The target is an HTH cro/C1-type domain-containing protein.

Target sequence: MTPFGLKIRELRQNRNISQKKMANDIGVSPAYLSALEHGKKGQPSFVMVQRIITYFNIIWDEADELINLAGRSHPRVVIDTSGLSSEATLFANRLSKEINRLSKEEIIMLMHILNQSSMT

Starting antibody Fv, numbered sequentially along each chain: VH: EVQLVQSGAEVKKPGASVKVSCKASGYTFTNSVVSWVRQAPGQRLEWMGYIFILLDLTKYNEKFTGRVTITRDTSASTAYMELSSLRSEDTAVYYCARKDLLLPKKKGEPKLYWGQGTLVTVSS VL: DIQMTQSPSSLSASVGDRVTITCRASQDISNYLNWYQQKPGKAPKLLLYYTKKSMSGVPSRFSGSGSGTDYTLTISSLQPEDFATYFCQQSFEPEYTFGGGTKVEIK

A model of the two together, with the target as the first chain:
């Protein structure tokens, strides 16, 4: 499940719109929309995000949030450690195998470390 | 700066059609939604429909189903609204309004631009 | 369609008065409610969107409130340039219907 997919489902359900109706209205298959909401598709294109913003008549503030969520909602992420340290390569490979066992609290702690790092 | 200039006033007979243009001048046309609203004398505003310019994607008010067509010409930076089978009740000022959509990693103030309005008079 | 009922249809007020205009939707519109100002012969001007968010350049005397079906525009201290007609509009679902308007006139 991706943050983008959750947000789309919330917007649709708040308006009492079925997946089938929305898919027809925005010109995608119901299977595509279902996969998008459940986080089984890759990052939606910028154009698809704009179509959804227009469909729901989303306010500018919420549109910016939705664009940001789409940019961070890759359900399959590739980390290329070529040219990086052996420590980075080991960490990335370990994370790939163990991420499904991390608690919510542990993920939040790791995100905090990343946020402090980006400030330098 | 974006400016929207609409075509001039028109006088039509019942049963005719009218096509109002809305030309954007300035910078960017394609990543926007152009809406059409009308206002009969002394009446409330009434939304007619929109076009998402980039995708040529339209949505219409069902009140006008079969009578309104919204199109665009991206090379001319112009949107059009055509209303057919005109009646005296269609006498109104017709406005286009443009909402610019946000781009990734680019911030700006929310912008909604209006055309000057086009008076369409339907009389026999 | 979501019907928008606006009241009063007109009011008279003096400069400095507090003015309150109400708008009721026929169903819950989840704060997707806009307020426009329109002067004779001019296009509407968007003042507030999403119930209470101000467009750039809109004076702080304009404020919005409400939720669900009931929404209010308040002008805290009426100025000479505020004599105009005000419309609400729901932006929640297509047809994006407008209220009937409230004409604010000099007393």
């Amino acid at each position: 499940m991706t943050p983008f997919g959750l947000k789309i489902r919330e917007l649709r359900q708040n308006r009492n719109i079925s997946q089938k109706k929305m898919a027809n209205d925005i010109g995608v298959s119901p299977a595509y929309l279902s996969a998008l909401e459940h986080g089984k598709k890759g990052q939606p294109s910028f154009v698809m995000v704009q179509r959804i913003i227009t469909y729901f008549n989303i306010i500018w503030d919420e549109a910016d949030e939705l664009i940001n969520l789409a940019g961070r909602s890759h359900p399959r992420v590739v980390i290329d450690t070529s040219g990086l340290s052996s420590e980075a390569t080991l960490f990335a490979n370990r994370l790939s195998k163990e991420i499904n066992r991390l608690s919510k609290e542990e993920i939040i702690m790791l995100m905090h470390i990343l946020n402090q790092s980006s400030m330098t | 700066e974006v400016q929207l200039v609409q075509s001039g006033a028109e006088v039509k007979k019942p049963g005719a059609s009218v096509k109002v243009s809305c030309k954007a001048s300035g910078y960017t046309f394609t990543n926007s939604v152009v809406s059409w609203v009308r206002q009969a004398p002394g009446q409330r505003l009434e939304w007619m429909g929109y076009i998402f310019i980039l995708l040529d994607l339209t949505k219409y008010n069902e009140k006008f189903t079969g009578r309104v067509t919204i199109t665009r010409d991206t090379s001319a930076s112009t949107a059009y609204m055509e209303l057919s089978s005109l009646r005296s009740e269609d006498t109104a000022v017709y406005y286009c309004a443009r909402k610019d959509l946000l781009l990734p990693k680019k911030k700006g103030e929310p912008k909604l631009y209006w055309g000057q309005g086009t008076l369409v008079t339907v009389s026999s | 369609d979501i019907q928008m009922t606006q009241s009063p249809s007109s009011l008279s007020a003096s400069v400095g008065d507090r003015v309150t205009i109400t708008c009721r939707a026929s169903q819950d519109i989840s704060n997707y409610l806009n307020w426009y100002q329109q002067k004779p012969g001019k296009a509407p001007k968007l003042l507030l969107y999403y119930t209470k968010k101000s467009m750039s350049g809109v004076p702080s005397r304009f404020s919005g409130s409400g939720s669900g079906t009931d929404y209010t525009l308040t002008i805290s201290s009426l100025q000479p340039e505020d004599f105009a007609t005000y419309f609400c509009q729901q932006s929640f679902e297509p047809e994006y219907t407008f209220g009937g308007g409230t004409k604010v006139e000099i007393k």

All structures and binding effects described here come from computation, and none has been measured.

The first step combines light-chain S30P and Y49D. With these substitutions in place, predicted binding is weaker than for the starting design, which remains the template. There, S30 in CDR-L1 hydrogen-bonds to target N14, while framework Y49 lies against target I59 and W60 and hydrogen-bonds to D61. The variant cannot be placed reliably, but proline lacks the serine hydroxyl, and aspartate would bring a negative charge close to target D61.

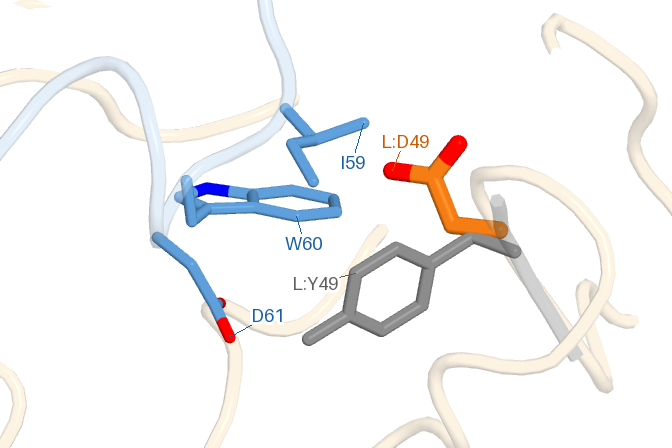
Light-chain Y49D overlaid on the template pose near target I59, W60 and D61, with the old side chain gray, the new one orange and target residues blue. These views use one predicted model apiece and draw its polar contacts as dashes; the description keeps to bonds found in a majority of the models.

Incorporating heavy-chain K107D and light-chain P94L is predicted to reduce affinity. Neither original residue, in CDR-H3 and CDR-L3 respectively, touches the target consistently, and the variant's pose is uncertain. The contacts therefore do not explain the loss.

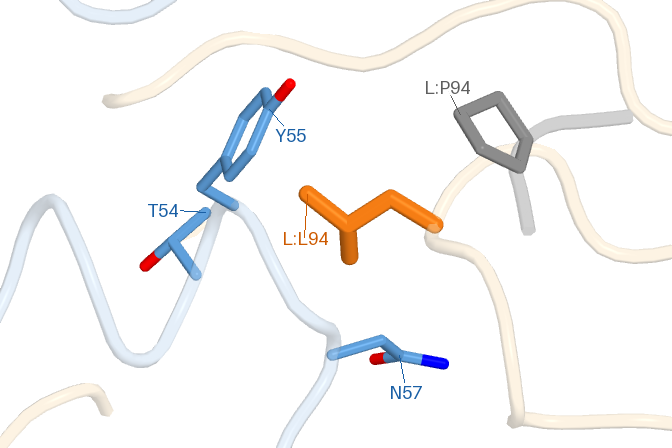
Light-chain P94L overlaid on the template pose near target T54, Y55 and N57.

Light-chain K53H together with F92Q weakens the modelled interaction. In the template, K53 in CDR-L2 contacts target I59 and forms a salt bridge with D61. F92 in CDR-L3 rests against target R15 and hydrogen-bonds to it through the backbone. No dependable pose emerges, although a mostly neutral histidine would sustain the salt bridge poorly, and glutamine offers R15 less nonpolar surface.

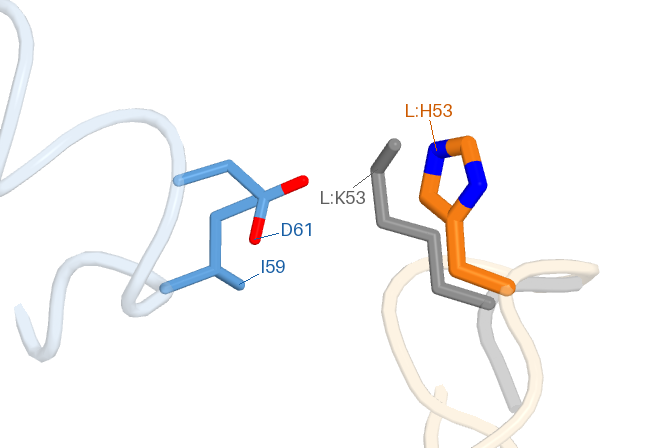
Light-chain K53H overlaid on the template pose near target I59 and D61.

With heavy-chain L55P and P110L in place, the binder is expected to underperform the template. L55 in CDR-H2 normally covers V47 and R51 on a target helix, and P110 in CDR-H3 touches target W60. Moving proline into one loop and out of another could reshape both, but the variant's placement is too uncertain to tell.

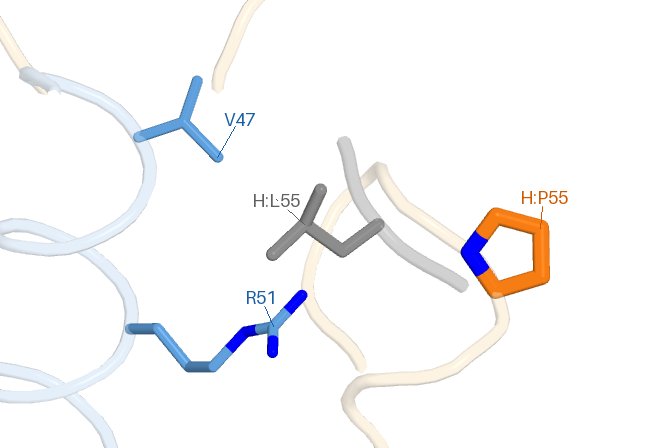
Heavy-chain L55P overlaid on the template pose near target V47 and R51.

Pairing light-chain Y32W with Y49L lowers computed affinity. Y32 in CDR-L1 contacts target I59 and hydrogen-bonds to E62, much as Y49 does with D61. The new contacts are unresolved, but both replacements remove a hydroxyl suited to these acidic partners.

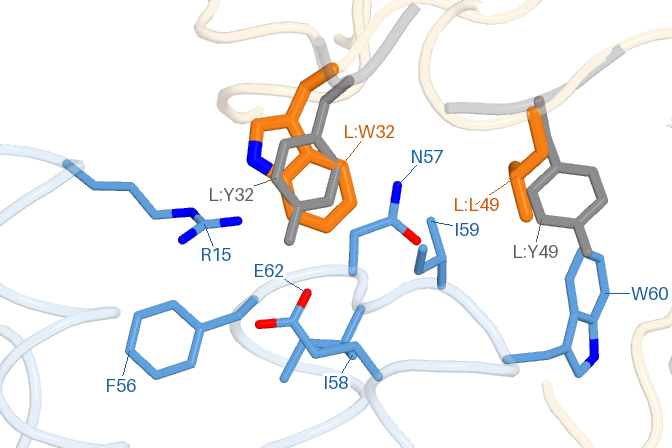
Light-chain Y32W and Y49L overlaid on the template pose near target R15, I59, W60 and E62.

The predicted effect of heavy-chain L103Q is to strengthen binding. L103 in CDR-H3 has no persistent contact at this stage, whereas glutamine reaches target W60, D61 and D64. The surrounding interface also shifts. Heavy-chain L101 gains target I53, K99 moves from W60 to I59, P110 leaves W60, and Y50 trades packing against T54 for a hydrogen bond to its backbone. The benefit may come from this repositioning rather than from the amide itself. The variant becomes the template.

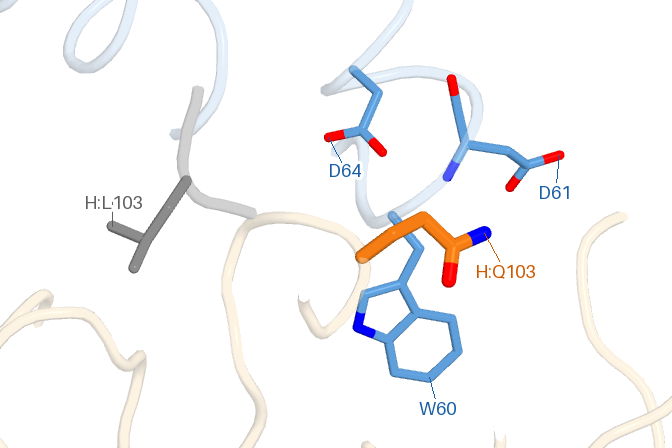
Heavy-chain L103Q near target W60, D61 and D64, with the previous binder overlaid on the new pose.

With heavy-chain L55P alone, predicted binding is much weaker than for the template. The leucine lies against target V47 and R51, and the variant has no well-defined pose. Proline probably cannot cover the same surface and may distort CDR-H2.

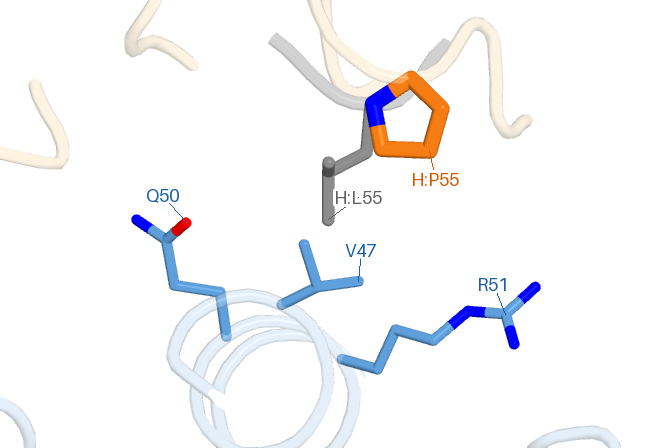
Heavy-chain L55P overlaid on the template pose near target V47, Q50 and R51.

Incorporating heavy-chain L55K and light-chain Y49N is expected to reduce affinity sharply. The binding geometry is uncertain, but lysine would put a positive charge beside target R51 where leucine offers nonpolar contact. Asparagine lacks the ring that Y49 lays against target W60 and may be too short to reach D61.

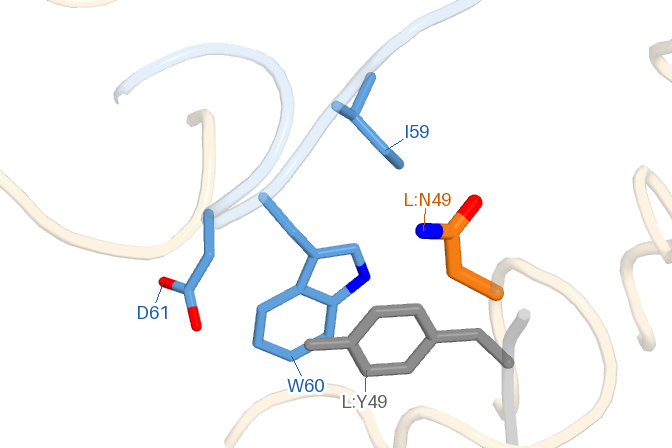
Light-chain Y49N near target I59, W60 and D61.

The combination of heavy-chain Q103G and light-chain Y32F greatly weakens the predicted interaction. Glycine removes the side chain that meets target W60, D61 and D64. Phenylalanine retains the ring that contacts target I58 and E62 in this template, but not the hydroxyl that bonds to E62. Either loss could matter, and the variant yields no trustworthy pose.

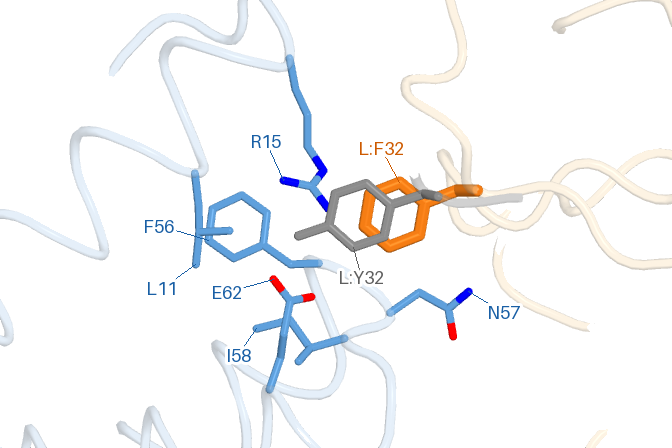
Light-chain Y32F near target R15, I58 and E62.

With heavy-chain L102H and light-chain F92I in place, the binder is predicted to outbind the template. L102 in CDR-H3 touches only target A63. Histidine keeps that contact, adds Q50, D64 and I67, and hydrogen-bonds to Q50 and D64, so a ring with polar nitrogens seems well matched to this mixed surface. I92 preserves both the packing and the backbone hydrogen bond with target R15.

Elsewhere, light-chain S30 and Y32 gain packing against target N14 and R15 respectively, while heavy-chain L57 loses R51 and L101 loses Q50. Histidine makes the more visible change, but neither substitution is tested alone. Both pass into the template.

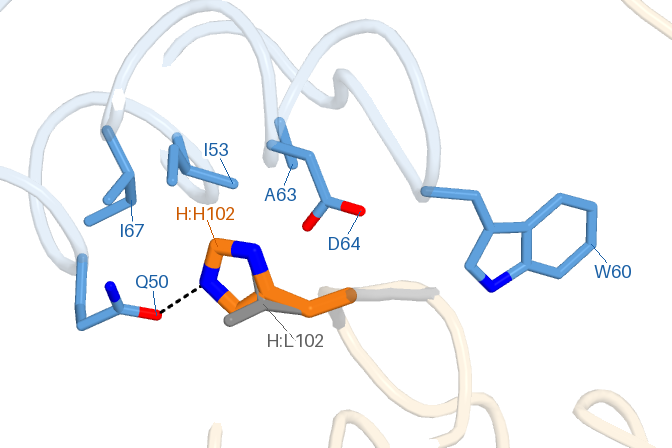
Heavy-chain L102H near target Q50, A63, D64 and I67.

Applied to this template, heavy-chain L55P lowers computed affinity severely. Leucine still contacts target V47 and R51, and the proline variant again cannot be placed with confidence. The additional CDR-H3 contacts apparently do not compensate.

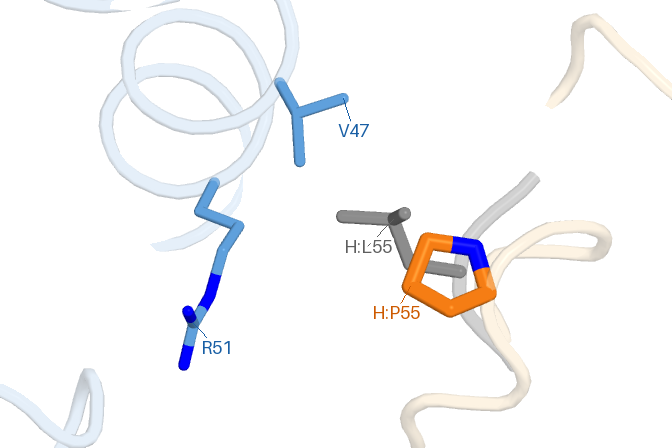
Heavy-chain L55P overlaid on the template pose near target V47 and R51.

The modelled effect of heavy-chain Y50E with Q103L is to strengthen binding. Y50 in CDR-H2 hydrogen-bonds to the backbone of target T54, whereas E50 only grazes N57. Heavy-chain K59 takes over the T54 backbone, giving up its bond to that of Y55. The restored L103 lacks the backbone hydrogen bond that Q103 makes to target D64 in the template, but contacts W60, D61 and D64.

Heavy-chain L57 and P110 also regain target R51 and W60 respectively, while K111 largely withdraws from W60. Leucine can thus occupy the site first reached by glutamine, although the gain cannot be assigned to either substitution. Both are carried forward.

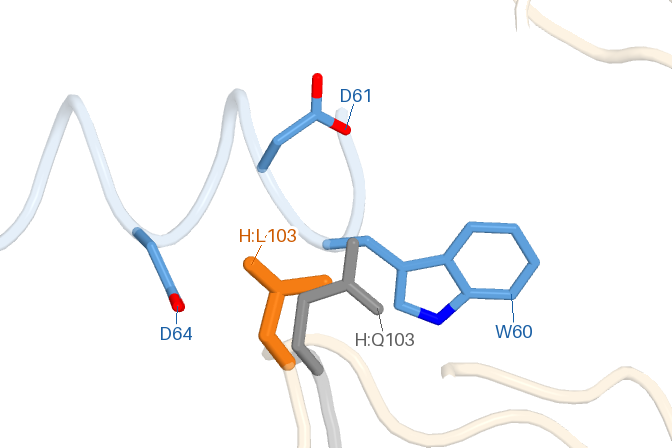
Heavy-chain Q103L near target W60, D61 and D64, with the previous binder overlaid on the new pose.

With heavy-chain K111I in place, predicted binding is far weaker than for the template. K111 in CDR-H3 only brushes target W60. Isoleucine makes fuller contact with it, while heavy-chain L103 loses target D64. These small changes hardly explain so large a drop, which may reflect an altered loop shape or the loss of positive charge near an acidic surface.

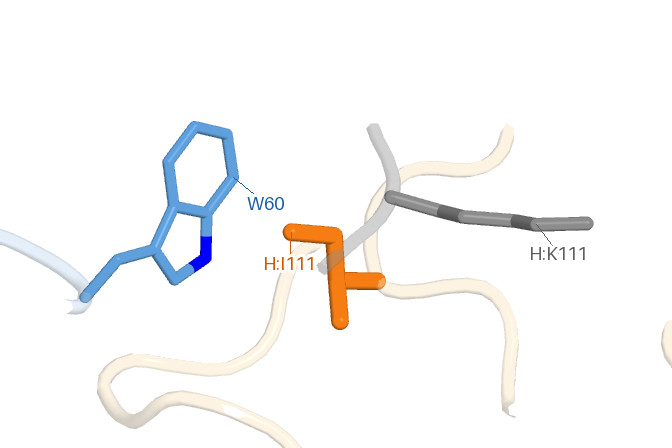
Heavy-chain K111I near target W60.

Incorporating heavy-chain L57A and light-chain S91K is predicted to reduce affinity greatly. Alanine gives up the contact of CDR-H2 residue L57 with target R51 and scarcely reaches T54. In CDR-L3, S91 bonds to target N57 through its backbone, whereas K91 makes only marginal contact, perhaps because its bulk shifts the fit. Heavy-chain E50 and F52 pick up target N57, and K59 bonds to the Y55 backbone, but heavy-chain N31 and H102 both lose their hydrogen bonds to target Q50.

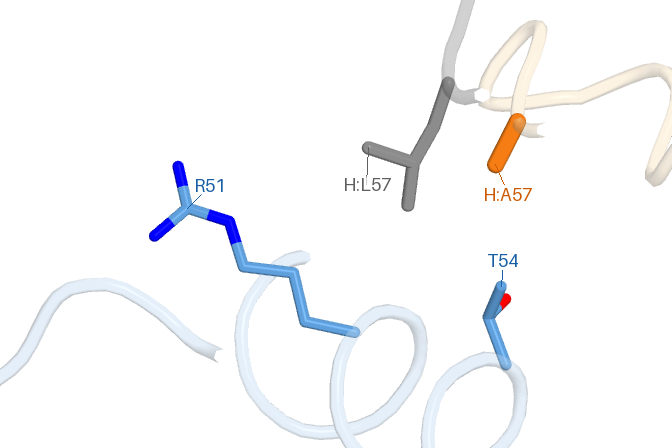
Heavy-chain L57A near target R51 and T54.

Heavy-chain L101W together with L103V strongly weakens the modelled interaction. Tryptophan keeps the CDR-H3 leucine's contact with target I53 and its backbone-to-backbone hydrogen bond with W60, and extends to F46, Q50 and I67. The shorter valine bonds to target D64 through its backbone but loses the packing against W60, D61 and D64. Although heavy-chain H102 gains packing with D64, N31 loses target Q50, and L55 and L57 both leave R51. The larger ring may be displacing CDR-H2, though its effect is not separable from that of valine.

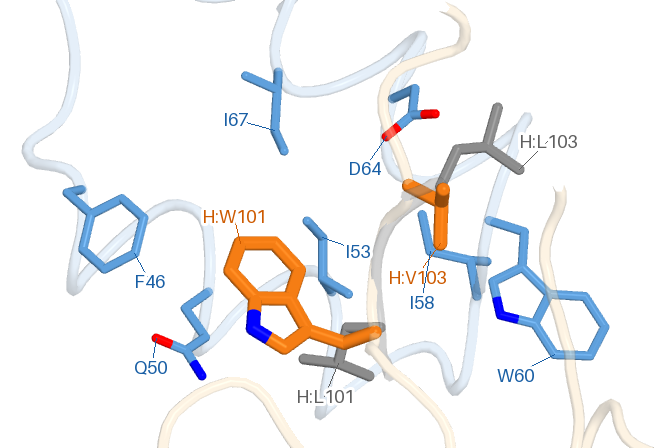
Heavy-chain L101W and L103V near target F46, Q50, I53, W60, D64 and I67.

With light-chain Y49S in place, the binder is expected to fall far short of the template. The variant's pose is unresolved, but serine presumably can neither cover target W60 nor carry its hydroxyl as far as D61. This single substitution suggests that a hydroxyl alone cannot replace the tyrosine.

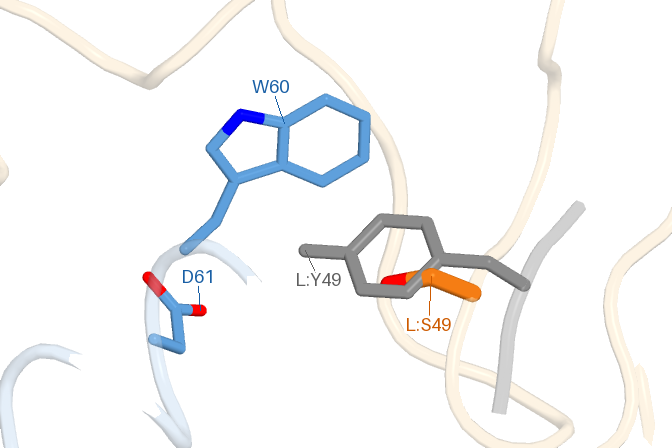
Light-chain Y49S near target W60 and D61.

Heavy-chain P110N combined with light-chain Y49I lowers predicted affinity substantially. Both original residues contact target W60, and no reliable geometry is obtained without them. Asparagine may loosen CDR-H3, and isoleucine, although nonpolar, cannot supply the hydrogen bond to target D61.

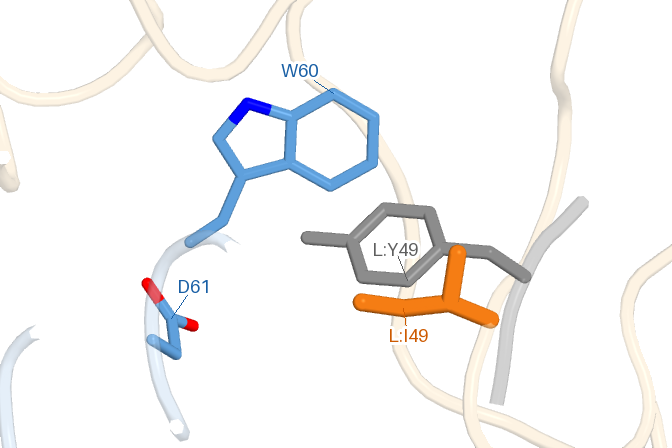
Light-chain Y49I near target W60 and D61.

The best design overall carries heavy-chain Y50E and L102H and light-chain F92I, with heavy-chain position 103 back at leucine. It is predicted to bind far better than the starting design, and its interface is modelled with moderate confidence.

Final sequence: VH: EVQLVQSGAEVKKPGASVKVSCKASGYTFTNSVVSWVRQAPGQRLEWMGEIFILLDLTKYNEKFTGRVTITRDTSASTAYMELSSLRSEDTAVYYCARKDLHLPKKKGEPKLYWGQGTLVTVSS VL: DIQMTQSPSSLSASVGDRVTITCRASQDISNYLNWYQQKPGKAPKLLLYYTKKSMSGVPSRFSGSGSGTDYTLTISSLQPEDFATYFCQQSIEPEYTFGGGTKVEIK

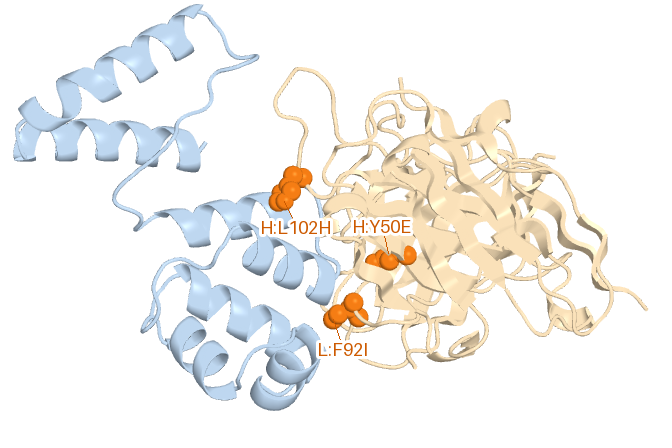
The final complex, with the target pale blue, the binder pale orange and side chains that differ from the start as orange spheres.

The predictions favor a binder that surrounds target W60 and offers polar partners to the acidic residues after it. Light-chain Y49 does both, and every variant replacing it fares worse. Light-chain K53 supplies a positive charge for target D61, and Y32 a hydroxyl for E62. In heavy-chain CDR-H3, the favored arrangement has L101 against target I53 and bonded to the W60 backbone, H102 bridging Q50 and D64, and leucine or glutamine at 103 reaching W60 and D64. At the edges, heavy-chain L55 and L57 provide nonpolar contact with target R51, while light-chain S91 and a hydrophobic residue at 92 hold N57 and R15 through backbone hydrogen bonds.

The clearest substitutions to avoid are heavy-chain L55P and K111I and light-chain Y49S, each strongly unfavorable on its own. Paired substitutions also caution against removing the light-chain Y32 hydroxyl or K53 charge, enlarging light-chain 91 or heavy-chain 101, and shortening heavy-chain 57 or 103. Added nonpolar contact is not favored when it comes at the expense of existing contacts with target Q50, R51 or D64.